The surface that this minibinder covered on ribosomal RNA large subunit methyltransferase H, from Thiotrichales, is built from helices and neighbouring loops. It mixes aromatic and aliphatic side chains with charged ones, including glutamates and arginines.

The target sequence: MKIKIITLGEKPPKWVSDGYDEYKKRLSKSIPLELIELPIAKRTKTGNPKLWMEQEAKTILGKLNDSDHLVILDVNSKIISTEELADKMQNWKFNNPNVVILIGGPDGIDQSIKDIAKEKISISKMTFPHPLVRIIIAEQLYRAYTILEGHPYHK

The starting binder, with three helices and 63 residues: SLEELLERFFNYVSGAASYARDDPEARELLRQAFIAFKAGDEERFNEYMGRFFKVAFRILARQ

In silico complex, binder last:
């Protein structure tokens, strides 16, 4: 099983890359993570968020294959526990070798992407600075993996 | 409050950050990062977060 993480925002600060890479490294033997950074539409005070999200959606769609099992992170969706994420990972392992997790832009995810998503989940009601989200999801994937393996990291 | 935000952060980013919860240097760095974030000071936010994660991952590596 391989997990692709698609996120908006290229060339993050080094602490973001280092934090993400730590968890990618810890997973690398079992669940290879691939991070795909896509350009974010430039936000302006007079701009239109709907157009920004549509531009971002076109780029996202260009990176998806028809066979991909698309999971989107949406703060308005059902919050799942780490144990529930572990159950999902086990199901993905048996049913879908190509899972794609999408972290949307600051304004959210265009409806065209939501319409093709297989799952919509939330990890937290708390709004985080956008660059932090990729670290959080990588850590949650690692924590869920340790549950499946019975490692003491979880708790 | 700022302290409530710190505790919520540690509750939601539990890996390396959780091992750093009781480390005074890590807590002060995270506190300063959040002060900078609230002030809109992106440069200082990134500096303090970088230093926080260096401390946190060093602690995690000792586990």
């Amino acid at each position: 099983m391989k997990i692709k993480i698609i996120t908006l925002g290229e060339k993050p600060p080094k602490w973001v890359s280092d934090g993400y890479d730590e968890y990618k490294k810890r997973l690398s033997k079992s669940i290879p993570l691939e991070l795909i950074e896509l350009p974010i539409a430039k936000r302006t005070k007079t701009g239109n968020p709907k157009l920004w999200m549509e531009q971002e959606a076109k780029t996202i769609l260009g990176k998806l294959n028809d066979s991909d099992h698309l999971v989107i992170l949406d703060v308005n969706s059902k919050i799942i526990s780490t144990e529930e994420l572990a159950d999902k990972m086990q199901n993905w392992k048996f049913n879908n070798p190509n899972v794609v997790i999408l972290i949307g832009g600051p304004d959210g995810i265009d409806q065209s992407i939501k319409d093709i998503a297989k799952e919509k989940i939330s990890i937290s009601k708390m709004t985080f600075p956008h660059p932090l989200v990729r670290i959080i999801i990588a850590e949650q994937l690692y924590r869920a993996y340790t549950i499946l393996e019975g490692h003491p990291y979880h708790k | 409050s700022l302290e409530e935000l710190l505790e919520r952060f540690f509750n939601y980013v539990s890996g390396a950050a959780s091992y750093a919860r009781d480390d005074p240097e890590a807590r002060e760095l995270l506190r300063q990062a959040f002060i900078a974030f609230k002030a809109g000071d992106e440069e200082r936010f990134n500096e303090y977060m970088g230093r926080f994660f260096k401390v946190a991952f060093r602690i995690l590596a000792r586990q």

All structures and outcomes here were computed, not measured, with each effect found by comparing the scores of predicted interfaces. At the start, the binder's first helix lay against the target's Met126, Phe128 and Ile136, its second met Pro129, and its third ran from Trp15 to Arg26. Each candidate was made by mutating the running best, initially this starting design.

The first candidate, Ser14→Trp/Phe37→Leu/Leu60→Asp, was predicted to be neutral and was not kept. In helix 1, Ser14's hydrogen bonds to the target's Glu139 and Arg143 gave way to a tryptophan resting against Arg143. Position 37 in helix 2 lost the target's Pro129, while Asp60 in helix 3 replaced packing against Arg26 with a salt bridge. Some nonpolar contacts elsewhere disappeared too, so gains and losses may have cancelled.

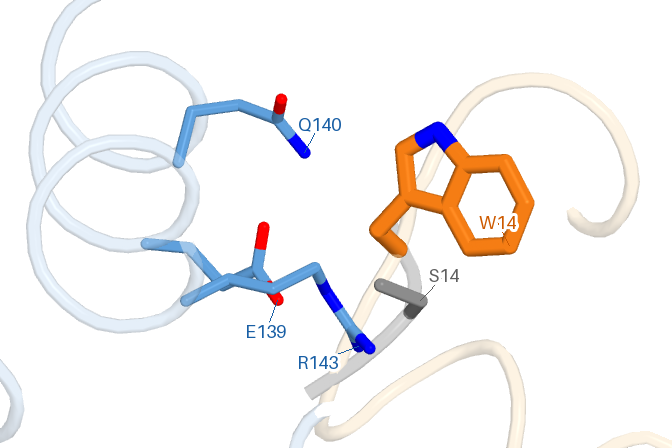
Ser14→Trp beside the target's Glu139, Gln140 and Arg143, with the old side chain in gray, the new one in orange and target residues in blue. The close-ups each come from a single predicted structure, whose polar contacts are dashed; the description keeps to bonds found in a majority of the models.

Ser14→Asn/Gly15→Glu/Met49→Phe was predicted to diminish binding, and the candidate could not be placed reliably on the target. The backbone of Gly15 had hydrogen-bonded to the target's Glu139 and Tyr153, and Met49 in helix 3 had leaned on Trp15. Adding a negative charge near Glu139 is a plausible problem, though any of the three mutations could have contributed.

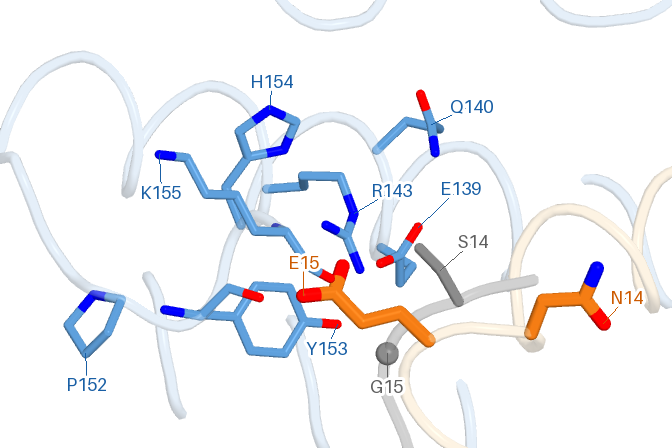
Ser14→Asn and Gly15→Glu, laid onto the earlier design's pose, near the target's Glu139, Arg143 and Tyr153.

Tyr19→Trp/Met49→Trp/Phe53→Val was inferior by the score and gave no trustworthy complex. Tyr19, in the loop after helix 1, had only grazed the target's Tyr153, but Met49 and Phe53 had both met Trp15, with Phe53 also reaching Leu132 and Ile135. Enlarging one of these neighbours while shrinking the other may have spoiled their fit to this hydrophobic patch.

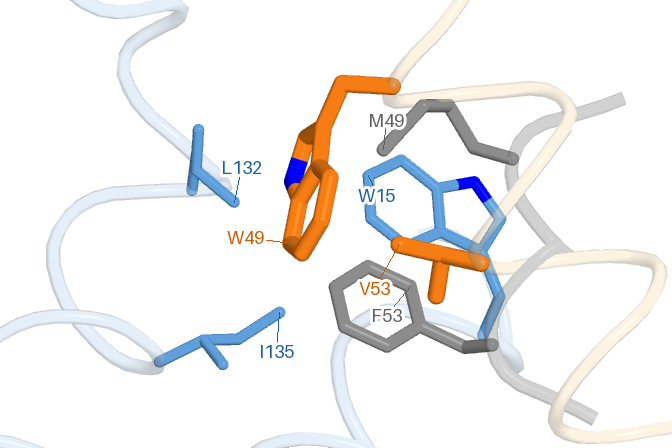
Phe53→Val and Met49→Trp with the target's Trp15, Leu132 and Ile135.

On its own, Leu60→Trp was predicted to be neutral. The leucine had rested against the target's Arg26, and the larger indole reached Tyr23 and Tyr153 as well, while the binder's Ser14 settled against Arg143. The contacts do not explain why covering more surface brought no advantage. The starting design remained the running best.

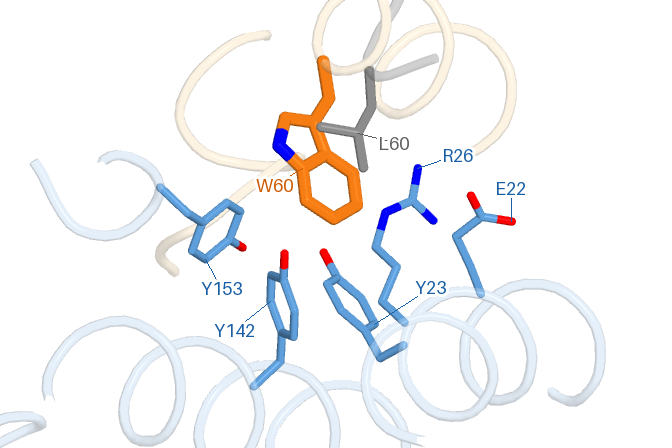
Leu60→Trp among the target's Tyr23, Arg26 and Tyr153.

Ser14→Arg/Phe45→Leu/Phe53→Leu was predicted to be deleterious, and its position on the target was uncertain. Between them, the two helix 3 phenylalanines had covered the target's Trp15, Pro129, Leu132 and Ile135. Leucine is also hydrophobic, but it lacks their broad, flat face. That loss may have mattered, as may the positive charge introduced near the target's Arg143.

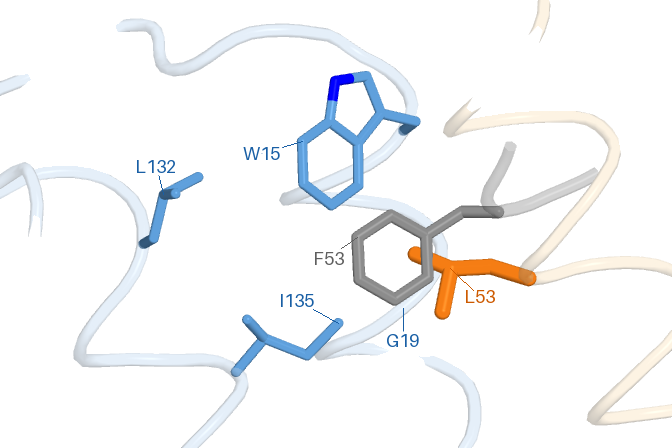
Phe53→Leu with the target's Trp15, Gly19, Leu132 and Ile135.

Leu60→Gln scored about level with the running best and was set aside. Its amide made a hydrogen bond to the target's Arg26 in place of leucine's nonpolar contact. Arginine offers both a hydrocarbon stem and a polar tip, which may be why either kind of partner served about equally here.

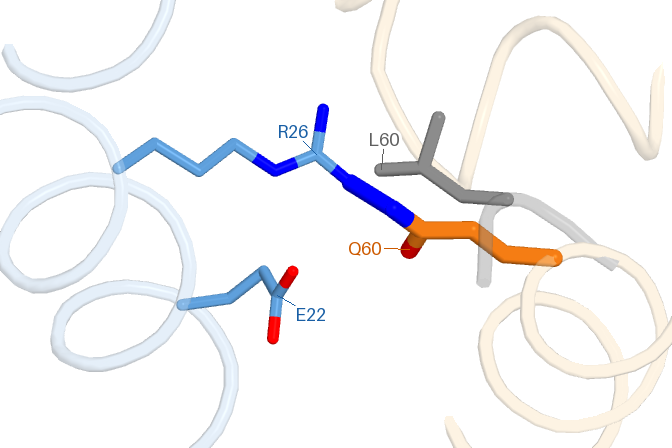
Leu60→Gln next to the target's Glu22 and Arg26.

Ala17→Phe, in the loop after helix 1, was predicted to boost binding and became the running best. Alanine had made no lasting contact, whereas the ring brushed the target's Tyr23 and Ile135. Meanwhile, the binder's Ser14 lost its hydrogen bonds to Glu139 and Arg143, and Gly15 lost its bond to Tyr153. Covering hydrophobic surface may have outweighed those losses, although such light contacts are an incomplete explanation.

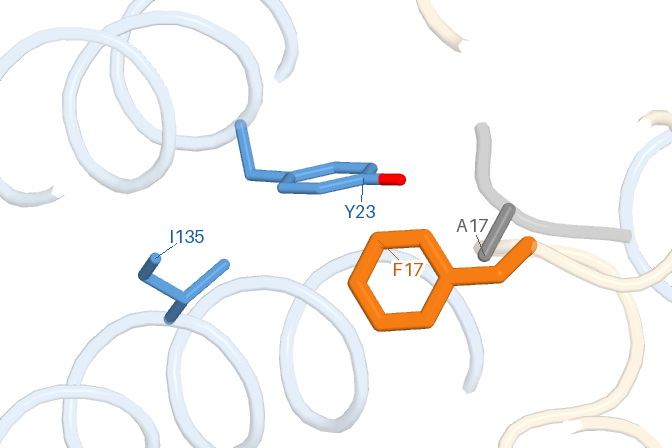
Ala17→Phe with the target's Tyr23 and Ile135.

Made on this new background, Phe53→Pro was predicted to be strongly deleterious, leaving no dependable model of the complex. The mutation removed the ring that had sat against the target's Trp15, Leu132 and Ile135. Proline also lacks the backbone amide hydrogen that a helix relies on, so the damage could reflect a distorted helix 3 as well as lost packing.

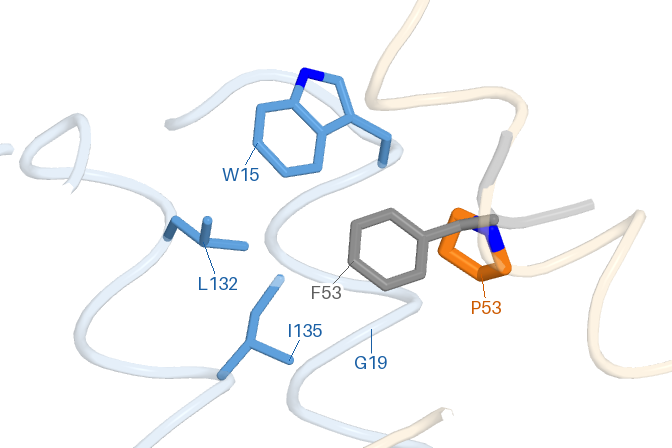
Phe53→Pro, laid onto the earlier design's pose, with the target's Trp15, Leu132 and Ile135.

Leu5→Phe/Phe37→Ile/Phe57→Arg, with one mutation in each helix, was far inferior by the score and found no clear docking arrangement. Leu5 had touched the target's Met126, Phe37 had met Pro129, and Phe57 had lain across Gly19, Glu22 and Tyr23. A glycine leaves room on a helix surface for a flat ring, and a flexible, charged arginine may fill that room poorly. Its effect was not tested separately.

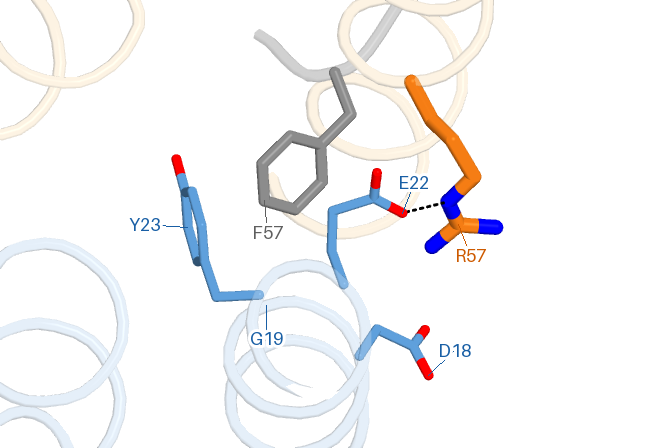
Phe57→Arg beside the target's Asp18, Gly19, Glu22 and Tyr23.

Tyr12→Phe/Ala16→Val/Phe37→Leu was predicted to be strongly beneficial, and all three mutations were carried forward. In helix 1, Phe12 gave up tyrosine's hydrogen bond to the backbone of the target's Ile123 but stayed against Ser124, Phe128 and Ile136. Where Ala16 had only skimmed the surface, Val16 pressed against the target's Glu139 and made a backbone hydrogen bond to Arg143. Leu37 preserved the contact with Pro129. A snugger fit at position 16 is an appealing explanation, but the credit belongs to the set.

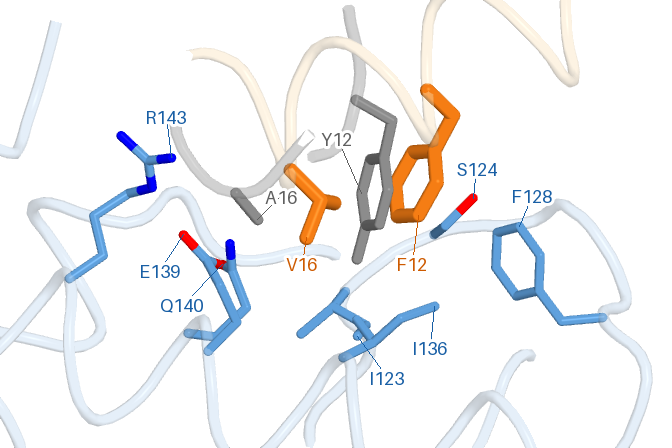
Tyr12→Phe and Ala16→Val with target residues including Ile123, Phe128, Ile136, Glu139 and Arg143.

Tyr19→Asn was predicted to diminish binding sharply. In the running best, this loop tyrosine now hydrogen-bonded to the target's Tyr23 and rested on Tyr153. Asparagine kept neither contact, and the binder's Phe9 also parted from the target's Met126. The short, polar side chain probably lacked the reach and nonpolar surface to engage those two rings.

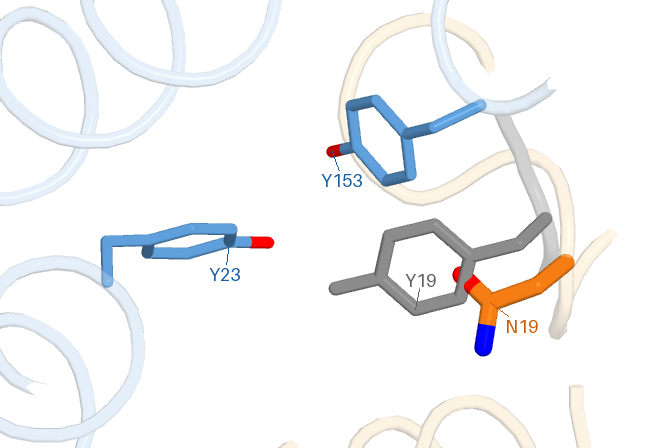
Tyr19→Asn with the target's Tyr23 and Tyr153.

Phe17→Val/Leu37→Phe/Phe45→Arg was far inferior to the running best by the score, and its new contacts could not be read reliably. Phe17 had by now nestled against the target's Tyr23, Ile135 and Glu139, while Phe45 spanned Trp15 and Pro129. Losing these rings seems a likelier cause than restoring Phe37, which earlier designs had accommodated.

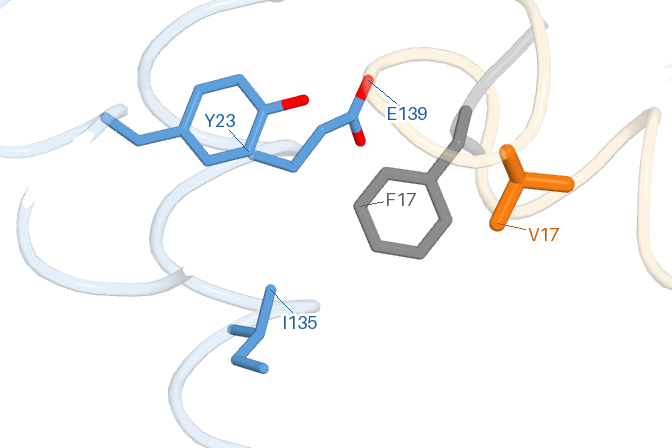
Phe17→Val with the target's Tyr23, Ile135 and Glu139.

For Arg8→Phe/Phe17→Asn/Leu60→Tyr, the predicted effect was strongly deleterious, with the binder's placement left in doubt. Arg8 in helix 1 had only a glancing contact with the target's Met126, and Leu60 had lain against Arg26 and Tyr153. Putting a small amide where Phe17 had met the target's Tyr23 and Ile135 plausibly cost hydrophobic packing, though the other mutations may have added to the loss.

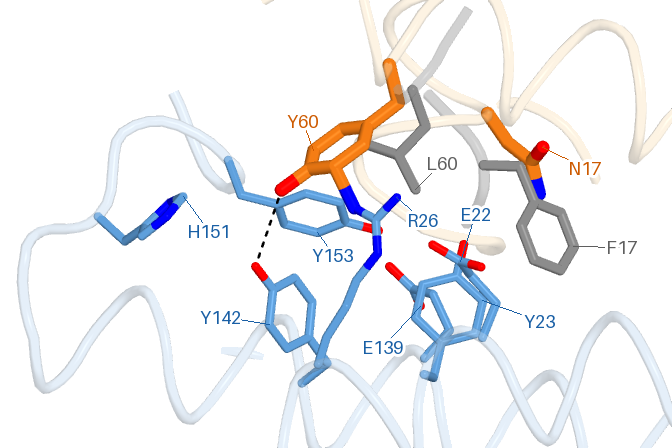
Leu60→Tyr and Phe17→Asn near the target's Tyr23, Arg26, Glu139 and Tyr153.

Phe9→Tyr/Tyr19→Met/Leu37→Tyr was superior by the score and became the running best. In helix 1, Phe9 had touched only the target's Met126, whereas Tyr9 also lay along Thr127 and Phe128 and hydrogen-bonded to the Thr127 backbone. Loops often leave backbone groups free for such a partner. Tyr37 stayed on the target's Pro129, and the binder's Val16 and Phe17 both gained contact with Ile136. Met19 lost the hydrogen bond to the target's Tyr23 but still brushed that ring and Tyr153. Its long, nonpolar chain may have suited the site better than asparagine did, or gains elsewhere may have hidden a cost.

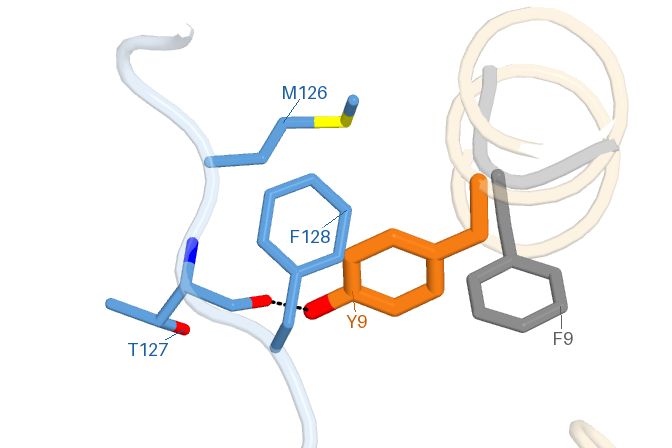
Phe9→Tyr alongside the target's Met126, Thr127 and Phe128.

Tried alone, Leu60→Tyr was predicted to diminish binding. Tyrosine retained leucine's contacts with the target's Arg26 and Tyr153 and added a hydrogen bond to Arg26. Elsewhere, however, the binder's Val16 lost Ile136 and its backbone bond to Arg143, and Phe17 lost Tyr23, while binder residues 13 to 15 gained hydrogen bonds to Glu139 or Arg143. The bulkier ring may have shifted the binder, trading useful packing for less valuable polar contacts.

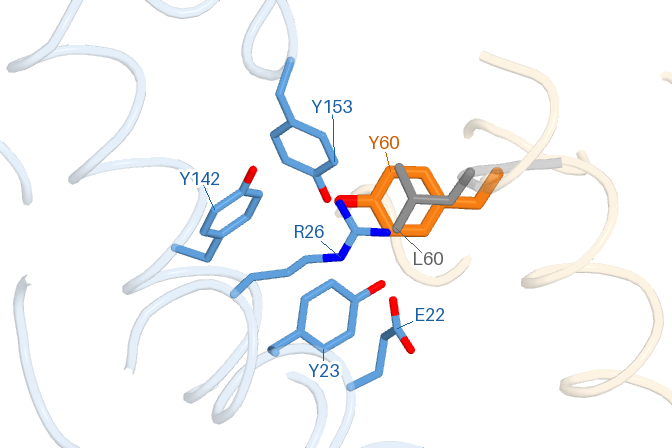
Leu60→Tyr with the target's Tyr23, Arg26 and Tyr153.

Asn46→Asp/Leu60→Trp/Arg62→Ala, all in helix 3, was inferior by the score. Asp46 kept asparagine's contacts with the target's Pro13 and Trp15, and position 62 made no stable contact before or after. Trp60 extended to the target's Tyr23 and Tyr142, and the binder's Gly15 and Phe17 gained contacts too. Yet Val16 again lost its hold on Ile136 and Arg143, and Tyr9 lost its bond to Thr127. Since tryptophan had been neutral at position 60 in the starting design, any penalty for bulk there probably depended on the surrounding sequence.

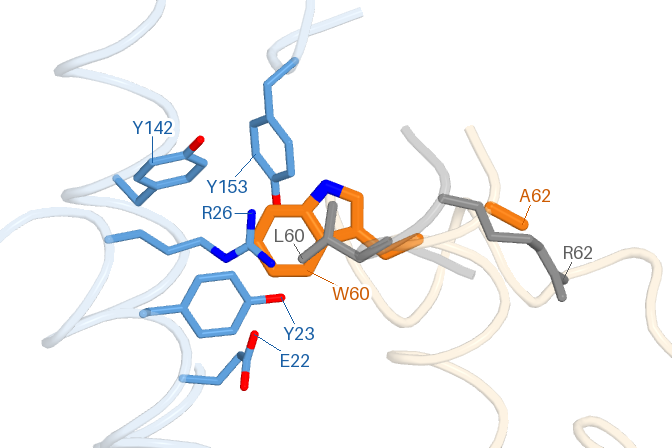
Leu60→Trp and Arg62→Ala with the target's Tyr23, Arg26, Tyr142 and Tyr153.

The best design overall carried Phe9→Tyr/Tyr12→Phe/Ala16→Val/Ala17→Phe/Tyr19→Met/Phe37→Tyr. It was far superior to the start by the score, and its interface was predicted with confidence.

Its sequence: SLEELLERYFNFVSGVFSMARDDPEARELLRQAFIAYKAGDEERFNEYMGRFFKVAFRILARQ

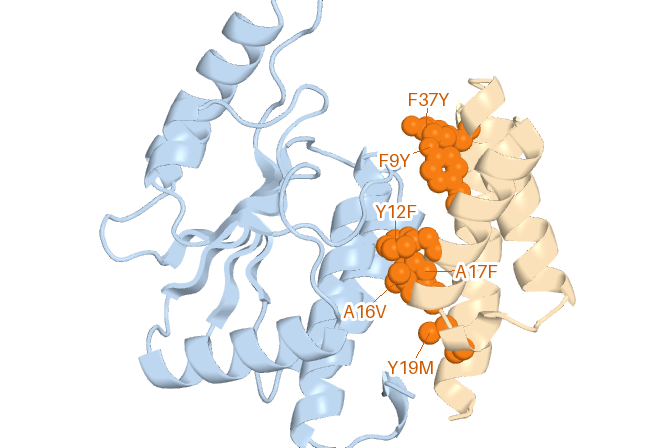
The whole final complex, with the target in pale blue, the binder in pale orange and the side chains that differ from the start as orange spheres.

Against this target, the predictions favored broad hydrophobic packing supported by a few hydrogen bonds. On helix 1 and the following loop, that meant Tyr9 and Phe12 along the target's loop from Ser124 to Phe128, a compact Val16 against Ile136 and Glu139, and an aromatic Phe17 reaching Tyr23 and Ile135. The binder's Ser18 and the backbone of Val16 supplied hydrogen bonds to Arg143. Of the retained mutations, only Ala17→Phe showed a predicted benefit in isolation.

On the other helices, the favored design set the rings of Phe34 and Tyr37 against the target's Pro129, although leucine also fitted at position 37. Phe45, Met49 and Phe53 gathered around the target's Trp15, with Asn46 adding a hydrogen bond, and Phe57 covered Gly19. At position 60, nothing tried improved on leucine.

The predictions disfavored proline at binder position 53, a short polar residue at 19, and tyrosine at 60 in the refined interface. Every candidate that replaced the phenylalanine at 17, 45, 53 or 57 also lost ground, though mostly alongside other mutations. The predictions thus favored keeping those rings, and weighing any new hydrogen bond or larger side chain against the packing it might disturb elsewhere.